# Substitutions in a nanobody against a Haloarcula colicin D immunity domain protein

The target is a colicin D immunity protein domain-containing protein from Haloarcula.

Target sequence: MKAVQRANKYLDLIRSYTDGEIEASEFMHTYLTEFKEDYHDVAPDEPYEVLEPLFFACDVYCDDPELRGKHDIGKRQFFKEAAYARRRLEEMLNEMEESGSNE

Starting nanobody (VHH), numbered sequentially along the chain: EVQLVESGGGLVQPGGSLRLSCAASGFIFFLYAMSWVRQAPGKGLEWVAVISANGIPADYVDSVKGRFTISRDNAKKSLYLQMNSLRAEDTAVYYCARISGNFHSRRLSFDVRGQGTLVTVSS

Folding the sequences together gives this model.
């Protein structure tokens, strides 16, 4: 089973971005690559619903305002999407720990 | 196995229209931005159009803007290219391509393409 491992992996990655350790473009590329690899032939699991909105934000993220169209996402909005996903993952992992193994 | 199968090519006169289709299988289609690329006889690959994973936005090479429309149906795992006002220079093998990055990736940065479908625009 990989749901908890997967949730922790994405939480660590999202935290590295929201805490300023990596840039938005590096985070976007890594997130897209990991998400596609994780779900390319596997049915959605518990973290998927939290991760999917951020995936679609990554898909249209563009930090060049000359290339960015009306439906694209710039740095400010992208950070908000990442921060929201971070909070939802933290809540999910707390629930899994409480219902799974305590001690 | 990842598969992209193009169809809808053929012989058409200048000014005519064709609709290309691409059936995708072996991967979760809606996770990928998708593209059409083409190769004219004796030439290299040229990017034609790209569409985001969820279908909006889309972008095109300048020479086809206003004439071609890329679209996708994620429920049917299908990509389309509506080609109107065709010109002789549109003659090429057209390939459906899966983008390895996102919608804004470099134009020929794809990891999978199909076998192609031939479009010939000739009098």

All structures and binding changes here come from a computational model assessing predicted interfaces, and none is measured.

## The CDR loops against the target's helices

The first candidate, Y32K with N54T, is predicted to lose affinity relative to the starting design, which serves as the reference. In the reference, Y32 in CDR1 rests against target K36, and N54 in CDR2 against target F56. The candidate has no reliable pose, though placing lysine beside another lysine may cause repulsion. Neither substitution is kept.

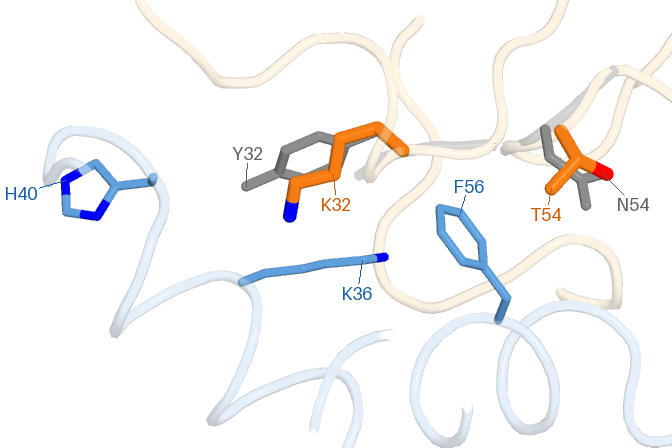
N54T and Y32K laid onto the reference pose near target K36, H40 and F56, with old side chains gray, new ones orange and target residues blue. Dashes in these pictures mark polar contacts in a single prediction; some don't hold up in repeat predictions, and the text doesn't count them.

Judged against the reference, N54S with N102I confers diminished predicted binding. In CDR3, N102 lies against target M28, L32 and D59 and hydrogen-bonds to the backbone of C58, D59 and Y61. An isoleucine side chain cannot form such bonds, which may explain why the candidate cannot be placed confidently. Serine may also offer target F56 less surface.

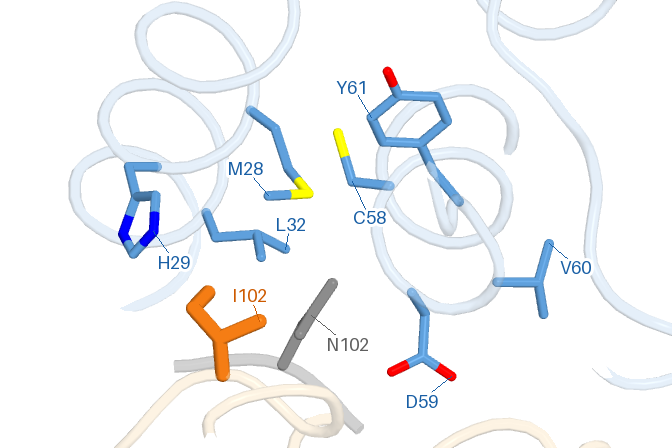
N102I among target M28, L32, C58, D59 and Y61.

P57W with N102H makes modelled binding weaker. The compact P57 of CDR2 touches target H71 in the reference, and tryptophan needs much more room. Histidine can hydrogen-bond, but its ring may not meet the target backbone as asparagine does. With the new pose uncertain, either substitution could be responsible.

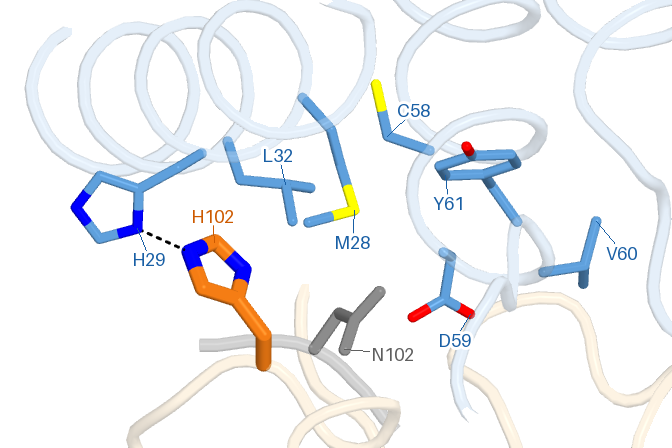
N102H beside target M28, L32 and the stretch from C58 to Y61.

For A33R with I56Q, the predicted effect on binding is unfavorable. A33 in CDR1 only grazes target D59, while I56 in CDR2 leans on target H71. Arginine could in principle pair with the aspartate, but no dependable complex emerges. It may be too large here, or glutamine may give up useful nonpolar contact.

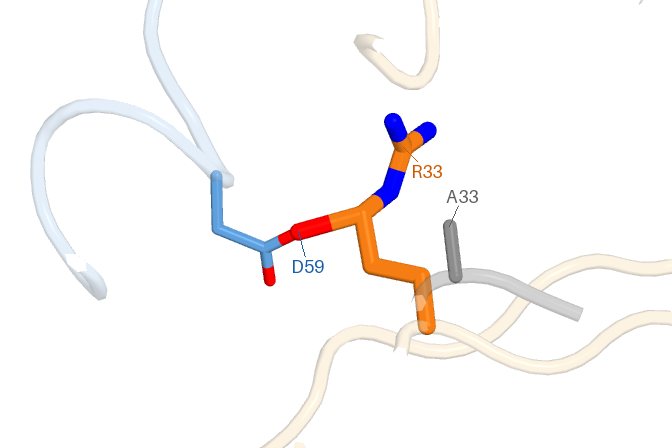
A33R next to target D59.

The variant carrying N102Y and H104W is expected to lose affinity. In the reference, H104 of CDR3 sits against target V60, C62 and D72 and hydrogen-bonds to D72. The candidate's placement is unresolved, but these larger rings plausibly crowd a region that relies on well-aligned polar groups.

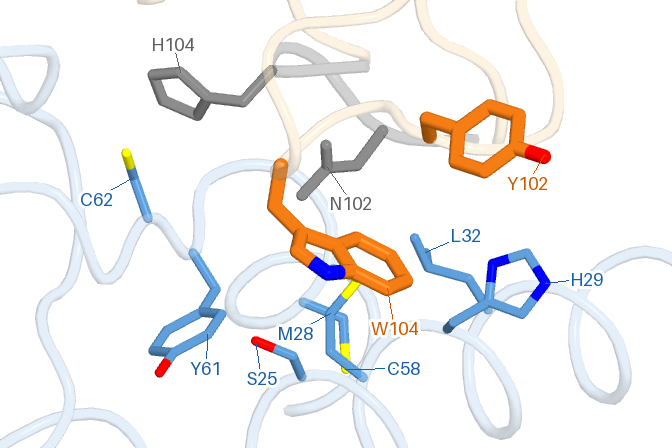
N102Y and H104W laid onto the reference pose, with target M28, L32, C58, Y61 and C62.

Compared with the reference, Y32I with G101A gives poorer computed binding. Both original residues meet target K36: Y32 through packing, and G101 of CDR3 through a backbone hydrogen bond. Isoleucine lacks the flat face an aromatic ring offers a lysine chain, and alanine restricts the loop, but there is no trustworthy pose to test either idea.

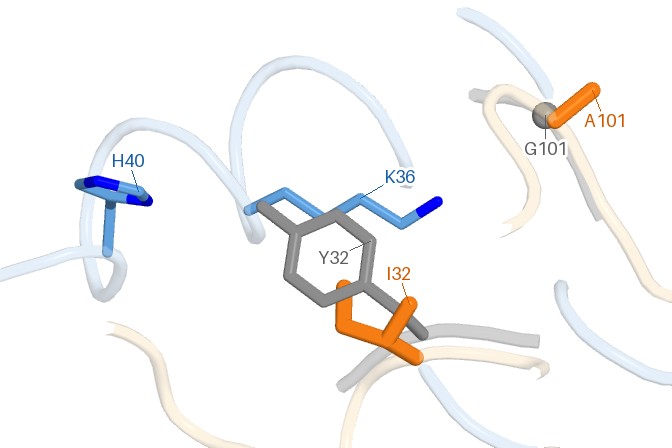
G101A and Y32I near target K36 and H40.

I28T with G101Q leaves predicted binding about the same. In CDR1, I28 packs against target H40, whereas T28 hydrogen-bonds to H40 and the backbone of D41. Binder Q101 retains the backbone bond to target K36 and reaches target H29, while binder F103 adds a backbone hydrogen bond to target D59. Position 101 can evidently hold a side chain, but the extra contacts bring no clear gain, so the starting design remains the reference.

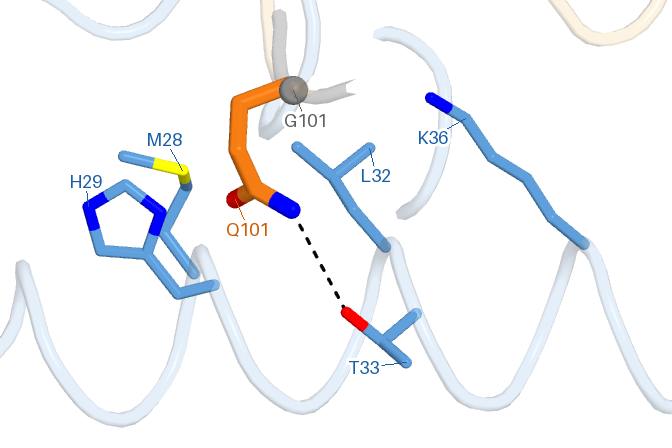
G101Q alongside target H29, L32, T33 and K36.

The computed effect of A53K with P57N on binding is unfavorable. In the reference, A53 of CDR2 hydrogen-bonds through its backbone to target D59, and P57 meets target H71. The candidate finds no convincing position. Although lysine complements the aspartate's charge, such a close backbone approach may leave little room for it.

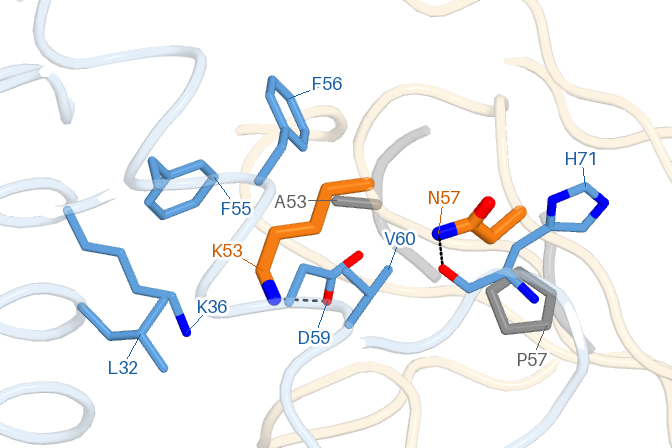
A53K and P57N with target F55, F56, D59, V60 and H71.

## CDR3 and the target surface from C58 to D72

The candidate combining I99D and N102S is predicted to lose affinity. I99 in CDR3 makes only glancing contact with target K36, and no reliable pose supports a salt bridge from the new aspartate. Serine is polar but shorter than asparagine, so it may fail to span the target backbone groups that N102 reaches.

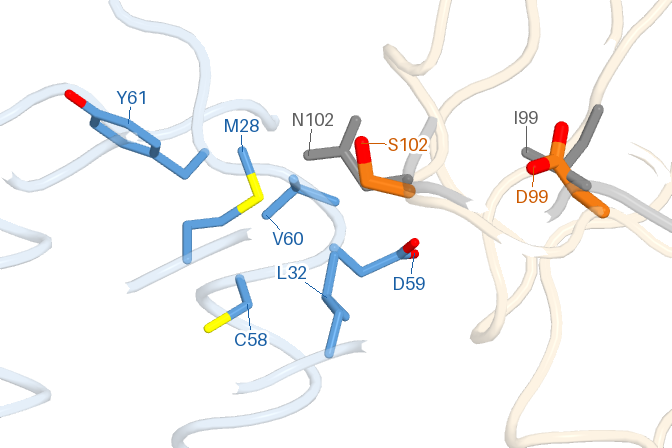
N102S and I99D with target M28, L32, C58, D59 and Y61.

Judged against the reference, H104R with R106P confers improved predicted binding. Binder R104 gives up histidine's packing against target V60 and D72 but stays against C62, hydrogen-bonds to the backbone of L67 and forms a salt bridge with D72. Its length and positive charge appear to suit this target loop. CDR3 position 106 has no steady target contact before or after, though proline could help by stiffening the loop. Both substitutions enter the reference, their contributions unseparated.

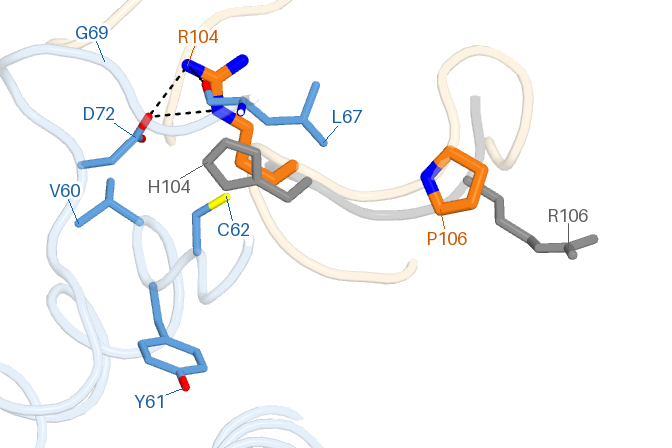
H104R and R106P with target V60, C62, L67 and D72.

A53H with N102L makes modelled binding far weaker. In the new reference, A53 touches target F56 as well as bonding to D59, and histidine may crowd that spot. Leucine is close to asparagine in size but lacks the amide for bonding to the target backbone. No credible pose results, and the pair is dropped.

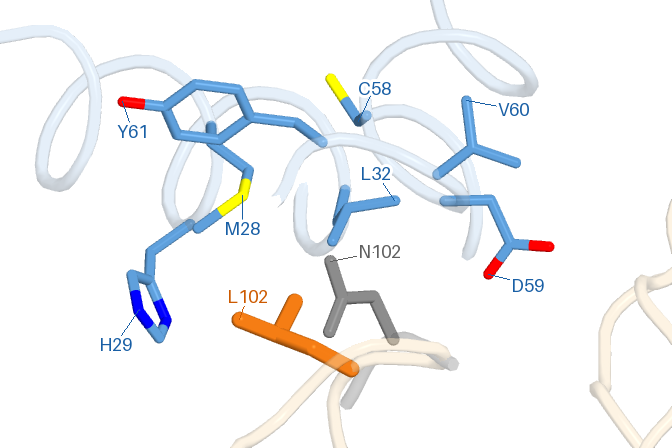
N102L among target M28, L32, C58, D59 and Y61.

## CDR1 and CDR2 on the flanks

For I28S with F30H, both in CDR1, the predicted effect on binding is favorable. Binder S28 trades packing against target H40 for a hydrogen bond to the backbone of D41. Binder F30 only brushes target Y48, E52 and F56, and H30 brushes just Y48. Polar residues may suit this edge, but T28 bonds to D41 in an earlier candidate without a net gain, so that bond may not be the whole explanation. Both substitutions are carried forward.

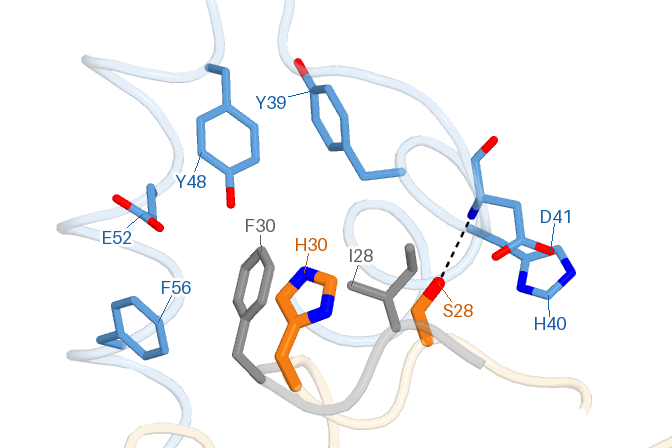
I28S and F30H with target H40, D41, Y48, E52 and F56.

The Y32F and P57A variant is expected to gain affinity. Binder F32 rests on target K36 as tyrosine does, suggesting that the ring is sufficient without the hydroxyl. Binder A57 stays against target H71 but loses proline's contact with V60. The contacts do not explain the improvement. This candidate becomes the reference.

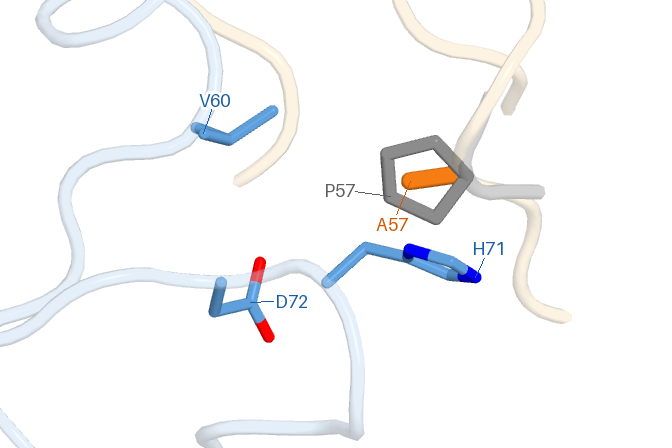
P57A near target V60, H71 and D72.

## Around target D59, H71 and D72

Relative to the reference, F27L with R104G confers greatly diminished predicted binding. CDR1 position 27 stays peripheral, skimming target H40 and now D41. Glycine at 104 forfeits the salt bridge to target D72, the bond to L67 and the packing against C62, and merely grazes D59. Binder F103 gains contacts with target D59 and V60, but binder I56 and N102 lose their packing against target H71 and M28, respectively. Removing arginine is the likelier cause, and the reference stands.

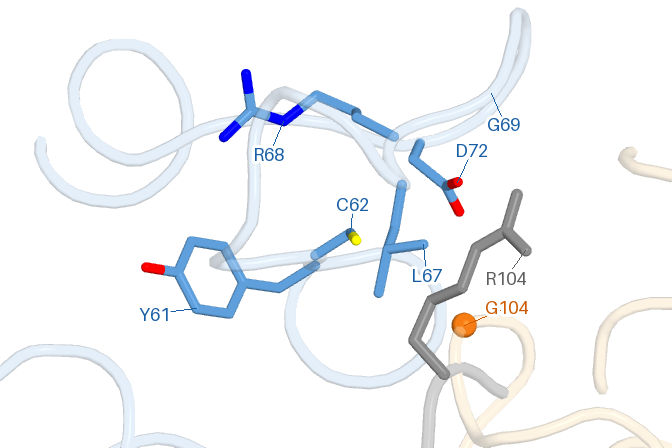
R104G with target C62, L67, R68, G69 and D72.

G101T with F103W, both in CDR3, makes computed binding much weaker. Binder T101 preserves the backbone bond to target K36. Binder W103 keeps the backbone-to-backbone bond with target D59, adds hydrogen bonds to D59 and D72, and packs against V60 and D72. Binder I56 also gains a backbone bond to target H71. These contacts do not account for the loss; strain from branched threonine or bulky tryptophan is one possibility.

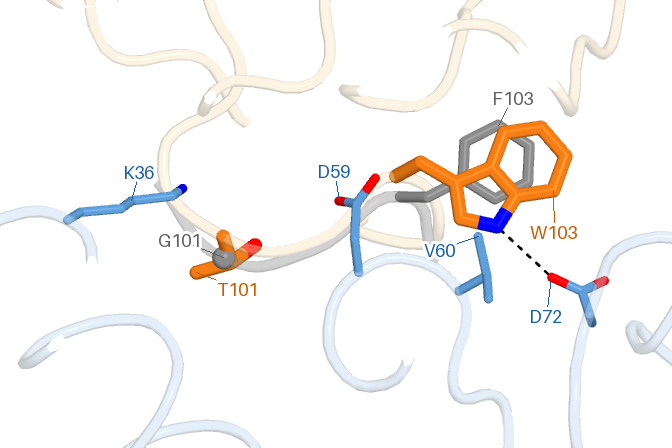
F103W and G101T with target K36, D59, V60 and D72.

For N54Y with I56K, the modelled effect on binding is strongly unfavorable. Locally, CDR2 looks intact: Y54 still meets target F56 and adds a backbone bond to D59, while K56 still meets target H71. In CDR3, however, N102 and F103 both lose their bonds to the backbone of target D59, although F103 picks up V60. Larger CDR2 residues may be shifting the neighboring loop out of register.

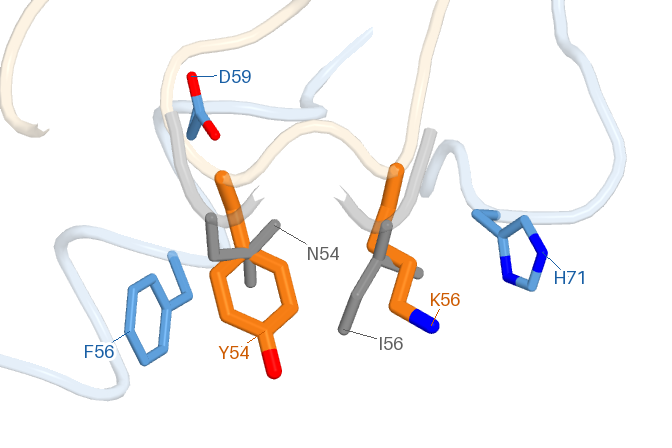
N54Y and I56K beside target F56, D59 and H71.

The candidate with N102I and R104K is predicted to lose a great deal of affinity. Isoleucine removes the amide that engages the target backbone at C58, D59 and Y61. Lysine keeps a positive charge for target D72 but may not also reach L67 as arginine does. The pose is too uncertain to divide the loss between them.

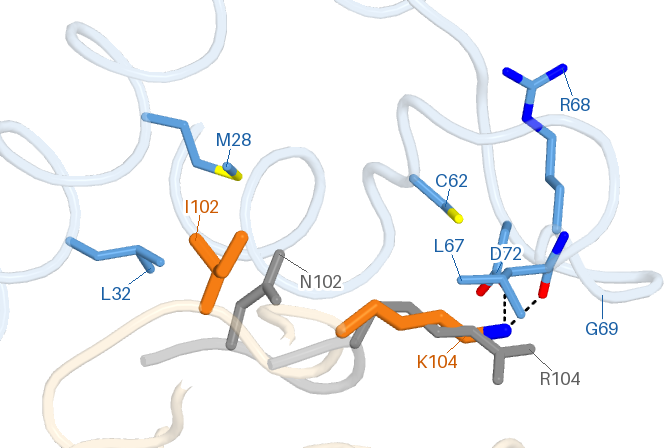
R104K and N102I with target M28, L32, C62, L67 and D72.

Judged against the reference, S28Y with N102Q confers far poorer predicted binding. Tyrosine puts a large ring where serine bonds to the backbone of target D41. Glutamine keeps the amide of N102 but extends it by a carbon, possibly overshooting the target backbone around D59. The model cannot place this candidate reliably, and neither substitution is kept.

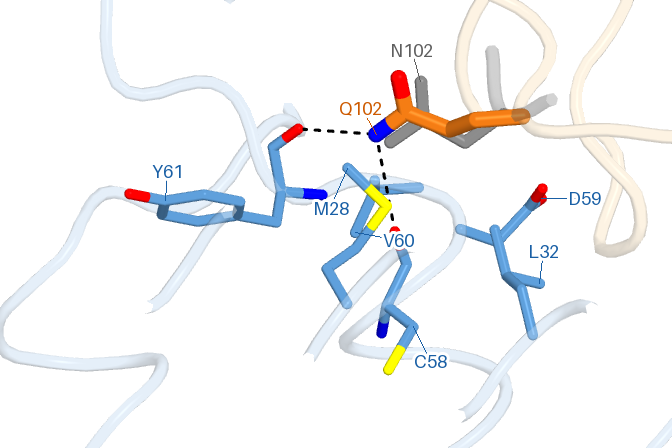
N102Q among target M28, L32, C58, D59 and Y61.

## The whole interface

The best design overall carries I28S, F30H, Y32F, P57A, H104R and R106P. Its predicted binding is far better than that of the starting design, and its interface is modelled with moderate confidence.

Final sequence: EVQLVESGGGLVQPGGSLRLSCAASGFSFHLFAMSWVRQAPGKGLEWVAVISANGIAADYVDSVKGRFTISRDNAKKSLYLQMNSLRAEDTAVYYCARISGNFRSPRLSFDVRGQGTLVTVSS

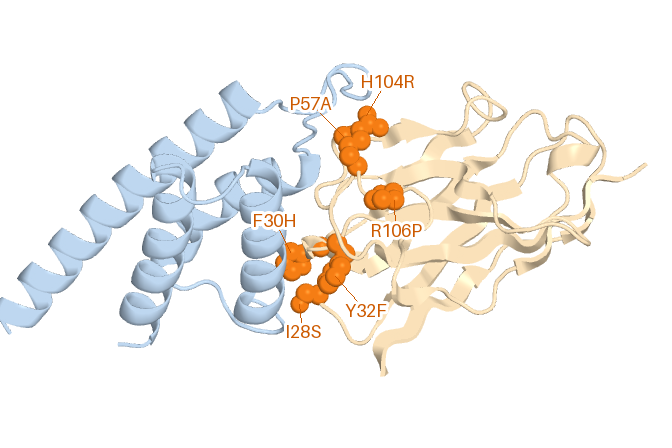
The whole final complex, with the target pale blue, the binder pale orange and side chains that differ from the start as orange spheres.

Because every substitution comes paired with another, preferences at single positions are inferences. The predictions favor a CDR3 that grips the target backbone around D59, with asparagine at binder position 102 and the backbone of F103 alongside. Every candidate replacing N102 fares worse, whether the replacement is shorter, longer, aliphatic or aromatic. At binder position 104 they favor arginine, which reaches both the charge of target D72 and the backbone of L67.

In CDR1, the favored design has a small polar residue at 28 near target D41, histidine at the edge at 30, and phenylalanine at 32 against target K36, which the backbone of binder G101 also holds. Binder L31, never varied, supplies nonpolar packing against target F35, K36, Y39 and F55. In CDR2, the predictions favor modest side chains: A53 by target D59, N54 on target F56, and I56 and A57 against target H71.

They argue against replacing N102, removing the side chain at 104, losing the ring at 32, or adding bulk or positive charge to CDR2. Extra contacts alone do not ensure better predicted binding, as the candidate with tryptophan at 103 shows. The favored changes preserve the central backbone hydrogen bonds while adjusting the residues around them.